The target is the bacterial ribosome-associated translation inhibitor RaiA.

Target sequence: MKLTITSRHFKAGEELESLVREALEHVRSFHDGVIGADVVLERANNACSAEFVLKLNGKTLVAKETAEDFFKAIHGAREALVRQIRKLKTKEQRWER

Starting binder sequence: MLEQLDRLERAVDAGDEGAYRDAARAVSRIVPEPMAQQLRSVLRREARAWRRAGRPRGLRNPSLLRFMIHFLKRLVRRRLREAQQ

Predicted starting complex, target first:
Amino acid sequence: MKLTITSRHFKAGEELESLVREALEHVRSFHDGVIGADVVLERANNACSAEFVLKLNGKTLVAKETAEDFFKAIHGAREALVRQIRKLKTKEQRWER
Amino acid sequence: MLEQLDRLERAVDAGDEGAYRDAARAVSRIVPEPMAQQLRSVLRREARAWRRAGRPRGLRNPSLLRFMIHFLKRLVRRRLREAQQ
């Protein structure tokens, strides 16, 4: 899986990047077609934002959450991606494909 | 430190605010300062909700807490590998 993490206006530490990887491993368990993700982390004005751009075969899913801390922002974005994946799989599954 | 993560998980299940706070404080010392502050912020909000409800159901986001615990277990295992060097 190809993963790119960009941090705007701050330096993300190794631990924060690991948190992003944990969230993506969870999301990936819901769809085996995930090939990569671009994640943008931002901290401004006492708010933390996490934007996940999840790359699937021929599709892209986006979730962005803003919260008081990165635990909440990343967890919320993770949940939003899982909801979108469940929706997508319902539309994809007409029969056995 | 895996011991403290187990205690944190048990404190969540049992609704023991004191044990929850103690275990969380010990764990936050292995996380770098920016994340340690964020961890304490989450724990304060959960403790506040606990006092208002008077029991464990005051936890607003147990999924978030499990996410955090799982992450912290991986962090501890990584540190143990580094210490064996």

Every structure and outcome here comes from a prediction model, and no binding was measured.

## Mutant 1

The binder's Phe71 rests against the target's Glu15, Ser18, Leu19 and its own Phe71, while binder Leu75 touches target Glu15. What happens on changing phenylalanine 71 to glutamine and leucine 75 to methionine?

Prediction: The mutant comes out behind the starting design, with no reliable placement on the target. A polar amide probably replaces the buried ring poorly, though the methionine may also contribute.

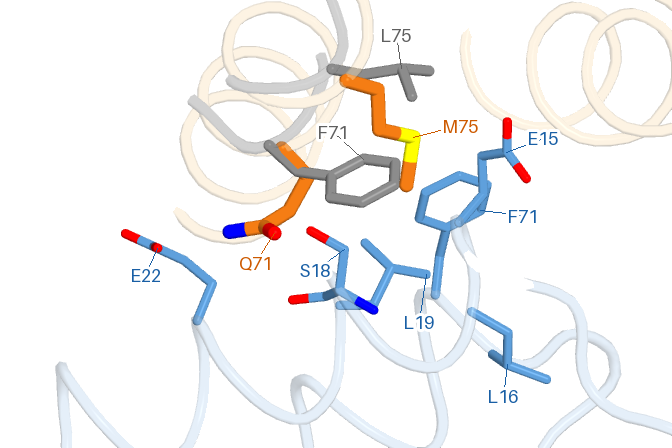
Phenylalanine 71 to glutamine and leucine 75 to methionine near target Glu15 and Leu19, with old side chains gray, new ones orange and target residues blue. Throughout, dashed lines are the polar contacts of just the one model drawn; the text goes by what most predictions agree on, which may be fewer bonds.

## Mutant 2

Binder Met35 contacts target Glu15 and Phe71, Gln38 contacts target Asp69 and Phe71, and His70 grazes target Glu22. How does the binder take methionine 35 to phenylalanine, glutamine 38 to methionine and histidine 70 to aspartate?

Prediction: This is a loss, and the model cannot settle on a complex. The responsible mutation cannot be singled out.

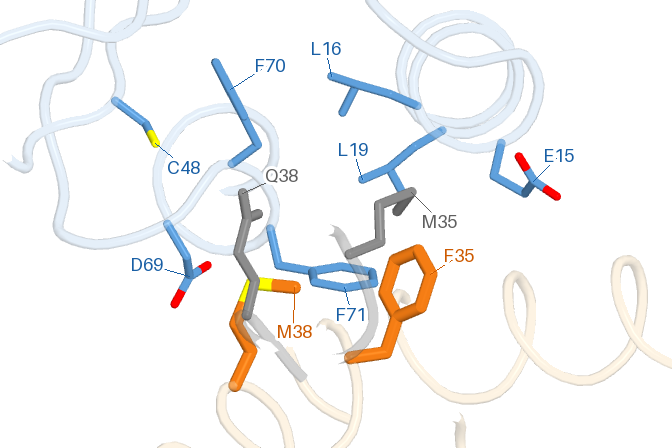
Methionine 35 to phenylalanine and glutamine 38 to methionine, with target Glu15, Asp69 and Phe71.

## Mutant 3

Binder Met35 lies against target Glu15 and Phe71, while Gly58 is in a loop with no stable target contact. What follows from methionine 35 to phenylalanine with glycine 58 to arginine?

Prediction: The result is about level, so the starting design remains the working design. Phe35 keeps the methionine's partners and adds target Leu16, while Arg58 finds none. The ring seems to fit without adding much.

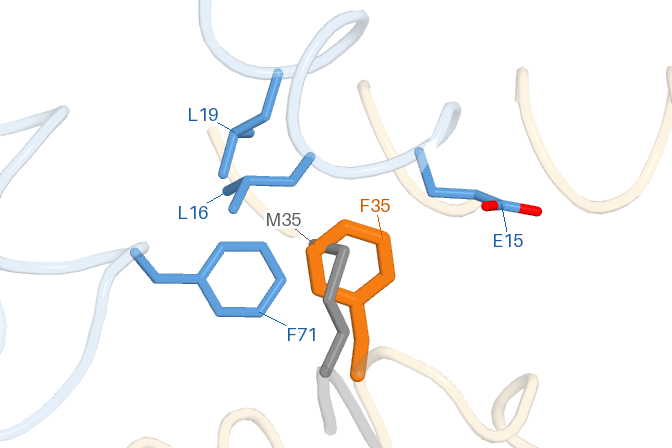
Methionine 35 to phenylalanine beside target Glu15, Leu16 and Phe71.

## Mutant 4

Binder Ser63 hydrogen-bonds to target His75, Leu64 meets target Phe71 and His75, and binder Phe71 covers the area around target Leu19. What is the effect of serine 63 to alanine, leucine 64 to tryptophan and phenylalanine 71 to leucine?

Prediction: The mutant falls behind, and its position is uncertain. The missing hydroxyl, the bulky tryptophan or the lost ring could each be responsible.

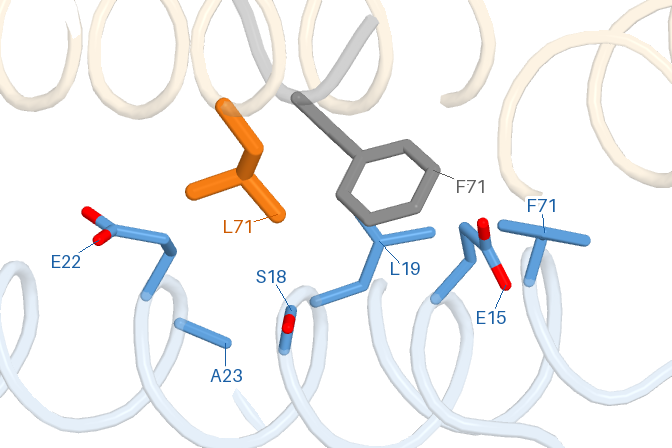
Phenylalanine 71 to leucine near target Glu15, Ser18 and Leu19.

## Mutant 5

Binder Val76 has no lasting target contact, whereas Met35 touches target Glu15 and Phe71. Do methionine 35 to phenylalanine and valine 76 to leucine shift the result?

Prediction: Little changes, and neither is kept. Phe35 has the methionine's partners and Leu76 has none. Binder Phe67 gains contact with target Arg78, while binder Arg78 loses its salt bridge to target Glu14.

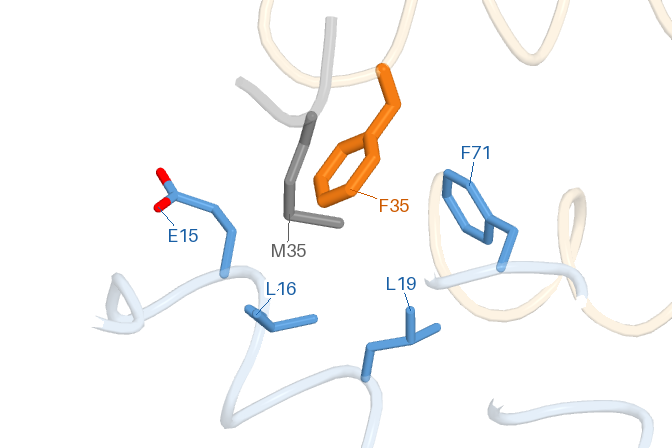
Methionine 35 to phenylalanine with target Glu15 and Phe71.

## Mutant 6

Binder Leu64 sits on target Phe71 and His75, and Phe67 nestles among target Leu19, Glu22, Ala23, Ile74 and His75. What comes of leucine 64 to alanine and phenylalanine 67 to histidine?

Prediction: A loss follows, with no dependable binding arrangement. Shrinking one side chain and making the other polar probably strips too much hydrophobic surface from helix 4.

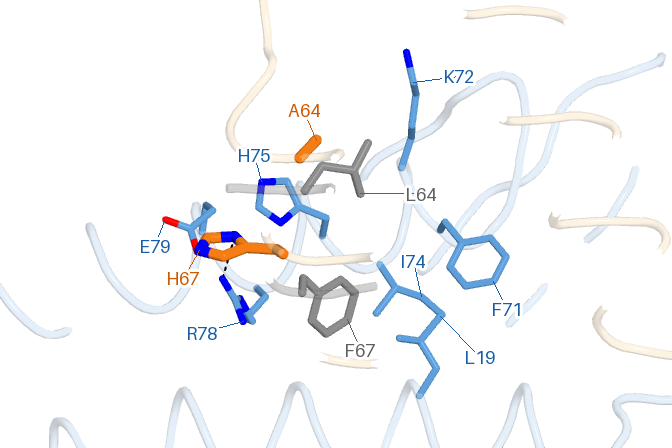
Leucine 64 to alanine and phenylalanine 67 to histidine near target Leu19, Phe71 and His75.

## Mutant 7

Binder Pro32 is a loop residue without a consistent partner, and binder Phe71 touches target Glu15, Ser18, Leu19 and Phe71. How do proline 32 to arginine and phenylalanine 71 to glutamate fare?

Prediction: They come out behind, and the binder is not placed convincingly. A carboxylate would plausibly suffer against nonpolar Leu19 and acidic Glu15, although the loop mutation is not tested separately.

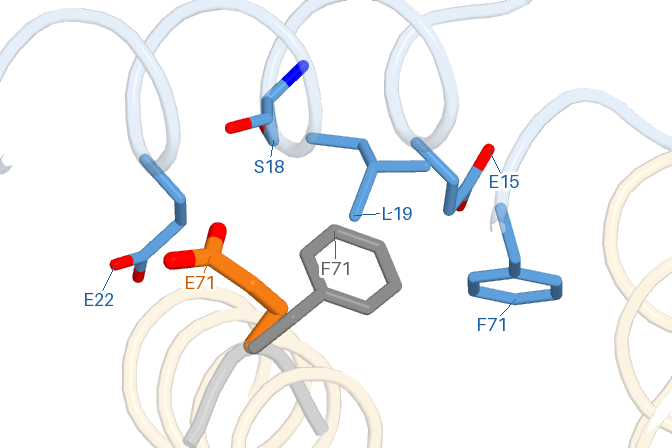
Phenylalanine 71 to glutamate, laid onto the earlier design's pose near target Glu15 and Leu19.

## Mutant 8

Binder Leu39 only brushes target Phe71, while Leu64 presses on that ring and on target His75. What about leucine 39 to isoleucine with leucine 64 to aspartate?

Prediction: This is a loss, with no clear docking position. The aspartate is the likelier cause, since a short charged group covers an aromatic surface poorly.

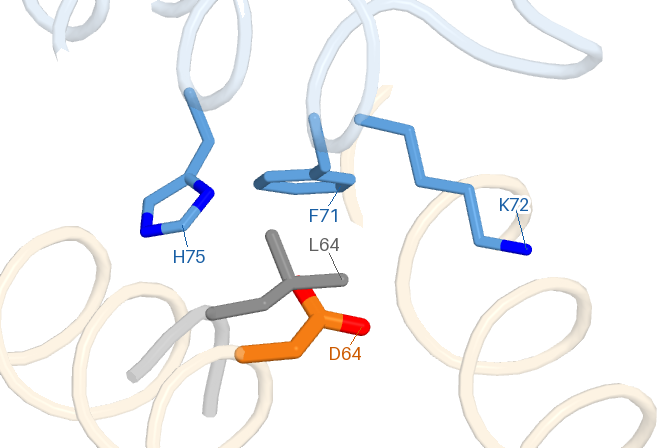
Leucine 64 to aspartate, laid onto the earlier design's pose beside target Phe71, Lys72 and His75.

## Mutant 9

Binder Phe67 spans the target from Leu19 and Ala23 to Ile74 and His75, and Leu75 touches target Glu15. Where do phenylalanine 67 to methionine and leucine 75 to alanine leave the design?

Prediction: It stays roughly even, and neither is adopted. Met67 contacts target Leu19, His75 and Arg78, while Ala75 loses touch with the target. A flexible hydrophobic chain apparently substitutes for this ring, and Leu75 looks dispensable.

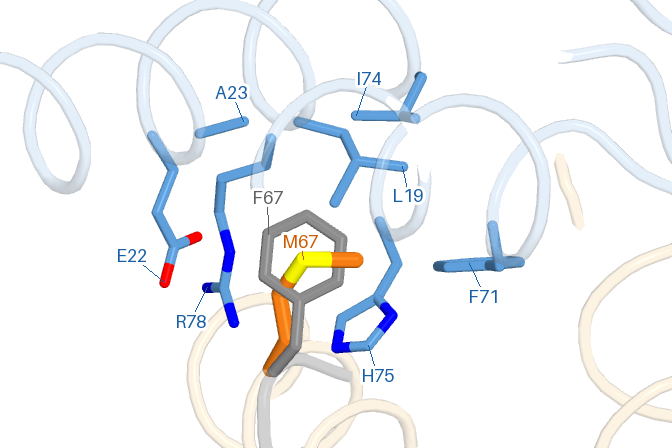
Phenylalanine 67 to methionine among target Leu19, His75 and Arg78.

## Mutant 10

Binder Ala19 and Ala23, in helix 2, make no regular target contact, and His70 skims target Glu22. What results from alanine 19 to valine, alanine 23 to isoleucine and histidine 70 to aspartate?

Prediction: The gain is large, and this becomes the working design. Val19 and Ile23 stay off the target, and Asp70 lies against Glu22 despite their shared negative charge. Binder Met35 now reaches target Leu19, Val42 meets target Lys72, and Glu46 forms a salt bridge with that lysine. Binder Met35, Gln38 and Phe71 all leave target Phe71.

The mutated residues' contacts do not explain the gain. The larger helix 2 side chains may alter the binder's internal packing, and with it the surface presented to the target.

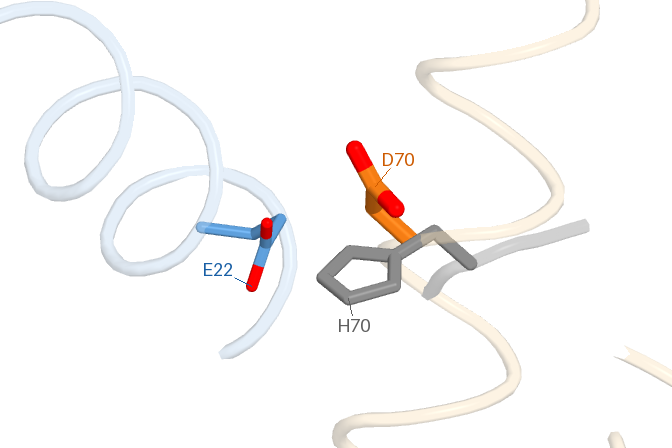
Histidine 70 to aspartate beside target Glu22.

## Mutant 11

In the working design, Leu39 contacts target Phe71 and Asp70 adjoins target Glu22. What do leucine 39 to phenylalanine and aspartate 70 to glutamate do?

Prediction: The mutant comes out far behind. Phe39 adds contact with target Leu19 as binder Met35 loses it, and Glu70 remains beside Glu22. The ring may crowd its neighbor, or the longer acid may worsen the repulsion.

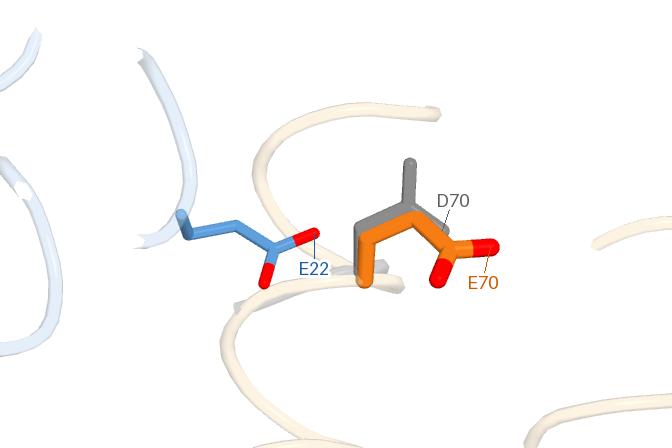
Aspartate 70 to glutamate beside target Glu22.

## Mutant 12

Binder Val42 lies on target Phe71 and Lys72, and Asp70 is next to the acidic target Glu22. How does the design respond to valine 42 to lysine and aspartate 70 to leucine?

Prediction: It suffers a large loss. Lys42 forms salt bridges with target Glu68 and Asp69, Leu70 touches Glu22, and binder Ser63 gains hydrogen bonds to target Arg78 and Glu79. However, binder Val42's contact with target Lys72 goes, as do those of Glu46 and Leu64, and Met35 leaves target Leu19. The new polar contacts seem not to repay this disruption.

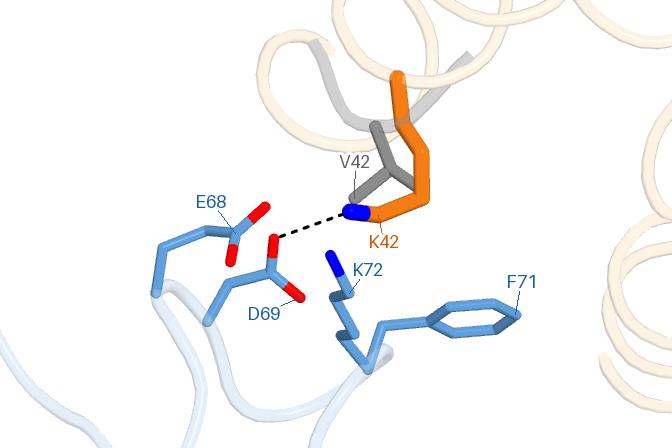
Valine 42 to lysine among target Glu68, Asp69, Phe71 and Lys72.

## Mutant 13

Binder Val42 and Leu64 both touch target Phe71 and Lys72, Leu64 also meets target His75, and Pro62 has no steady partner. What is the outcome of valine 42 to alanine, proline 62 to arginine and leucine 64 to phenylalanine?

Prediction: It is close to a tie, so the working design stands. Phe64 keeps the leucine's contacts, including a backbone hydrogen bond to His75. Ala42 just brushes target Asp69, Arg62 finds no partner, and binder Glu46 loses its salt bridge. Position 64 appears to accept either hydrophobic shape.

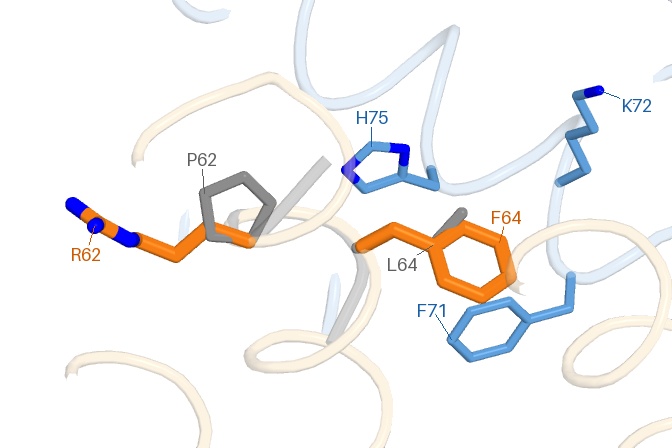
Leucine 64 to phenylalanine and proline 62 to arginine, with target Phe71, Lys72 and His75.

## Mutant 14

Binder Met35 now touches target Glu15 and Leu19, while Gln38 has no stable partner. What do methionine 35 to phenylalanine and glutamine 38 to methionine bring here?

Prediction: The mutant comes out ahead and becomes the working design. Phe35 adds target Leu16 and Met38 rests on target Asp69, probably giving helix 3 a fuller fit.

This sequence differs from mutant 2, which fell behind the start, only by Val19 and Ile23. That pair therefore matters in the prediction without touching the target.

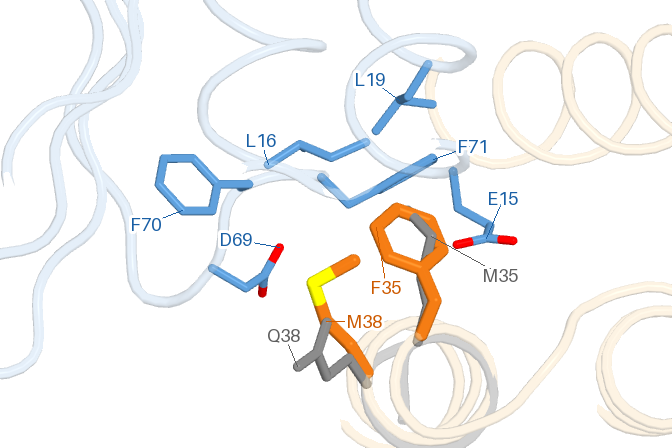
Methionine 35 to phenylalanine and glutamine 38 to methionine near target Leu16, Leu19 and Asp69.

## Mutant 15

Binder Phe35 covers target Glu15, Leu16 and Leu19, Arg45 pairs with target Asp69 near the like-charged Lys72, and Leu64 touches target Phe71, Lys72 and His75. What follows from phenylalanine 35 to alanine, arginine 45 to methionine and leucine 64 to glutamate?

Prediction: The net effect is a loss. Ala35 retains only Glu15, and Met45 gives up the salt bridge, merely grazing target Glu68. Glu64 gains a salt bridge to Lys72, which apparently cannot offset what is removed.

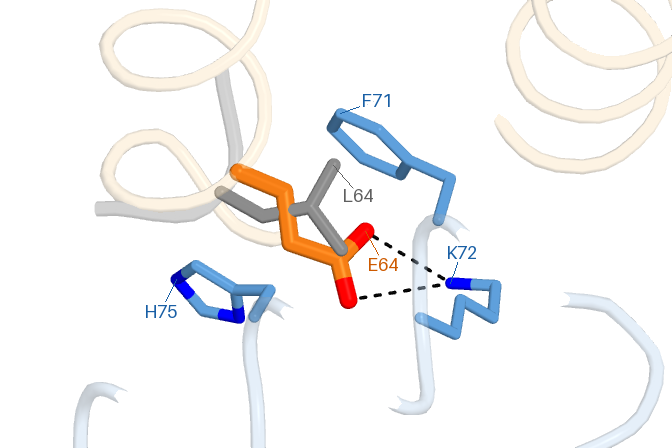
Leucine 64 to glutamate with target Phe71, Lys72 and His75.

## Mutant 16

Binder Phe35 reaches target Glu15, Leu16 and Leu19, Arg45 bridges to target Asp69, and Asp70 abuts target Glu22. How do phenylalanine 35 to leucine, arginine 45 to lysine and aspartate 70 to alanine compare?

Prediction: They fall behind the working design. Leu35 touches only Glu15, Lys45 pairs with target Glu68 instead, and Ala70 still meets Glu22. Losing contact with the target's leucines is a plausible cause, though not isolated.

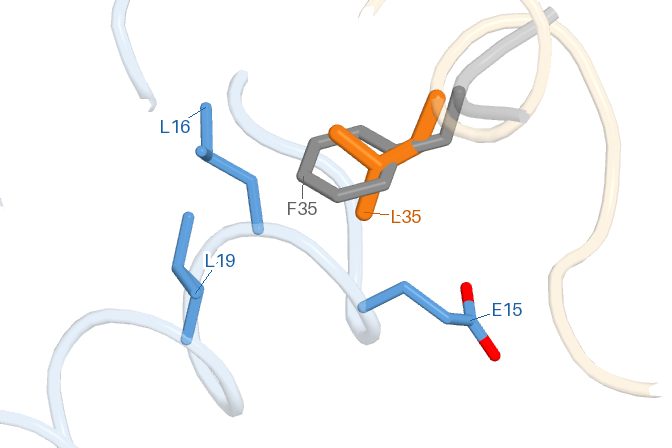
Phenylalanine 35 to leucine near target Glu15, Leu16 and Leu19.

## Mutant 17

Binder Ile23 and Trp50 have no consistent target contacts, and Asp70 sits against target Glu22. What happens with isoleucine 23 to glutamine, tryptophan 50 to tyrosine and aspartate 70 to histidine?

Prediction: The loss is large, and the complex is no longer reliably modelled. Polar Gln23 may undo internal packing, but either other mutation could contribute.

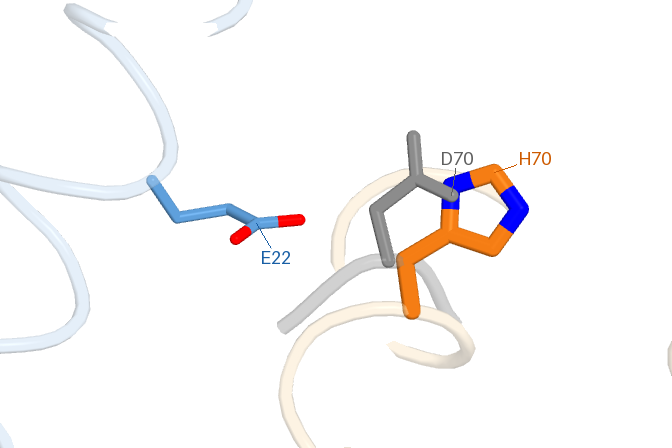
Aspartate 70 to histidine beside target Glu22.

## The final design

The best design is mutant 14, which carries Val19, Ile23, Phe35, Met38 and Asp70. It comes out far ahead of the start in the prediction, with a confidently modelled interface.

Final binder sequence: MLEQLDRLERAVDAGDEGVYRDIARAVSRIVPEPFAQMLRSVLRREARAWRRAGRPRGLRNPSLLRFMIDFLKRLVRRRLREAQQ

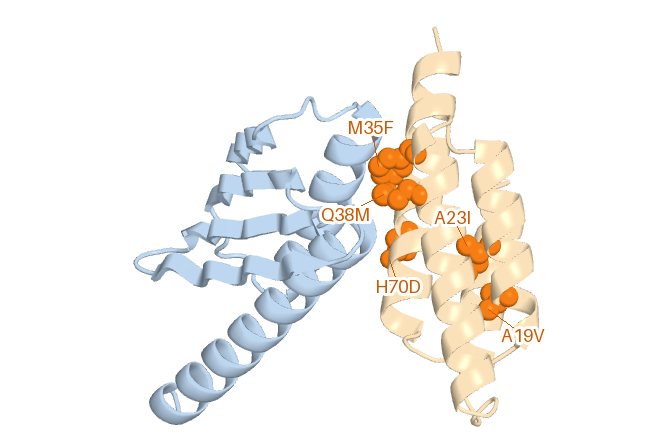
The final complex, with the target pale blue, the binder pale orange and the side chains that differ from the start as orange spheres.

## What RaiA wants from a binder

The predictions favor hydrophobic side chains on binder helices 3 and 4, covering the target's Leu16, Leu19, Phe71, Ile74 and His75. On helix 4, that means phenylalanine at 71, phenylalanine or methionine at 67, and leucine or phenylalanine at 64. On helix 3, the favored design has Phe35 reaching the target's leucines, Met38 on target Asp69, and Leu39 and Val42 against target Phe71. Away from the interface, the predictions favor Val19 and Ile23 together.

Polar contacts border this patch: binder Arg45 with target Asp69, Glu46 with target Lys72, Ser63 with target His75, Arg74 with target Glu22, and Arg78 with target Glu14. Aspartate is the preferred residue at binder position 70 despite the nearby Glu22. Every mutant replacing it falls behind, although each also carries other mutations.

The predictions discourage polar or charged residues at binder positions 64, 67 and 71, small ones at 35, and trading hydrophobic packing for extra salt bridges. Because these mutations come in combinations, the advice for any single position remains an inference.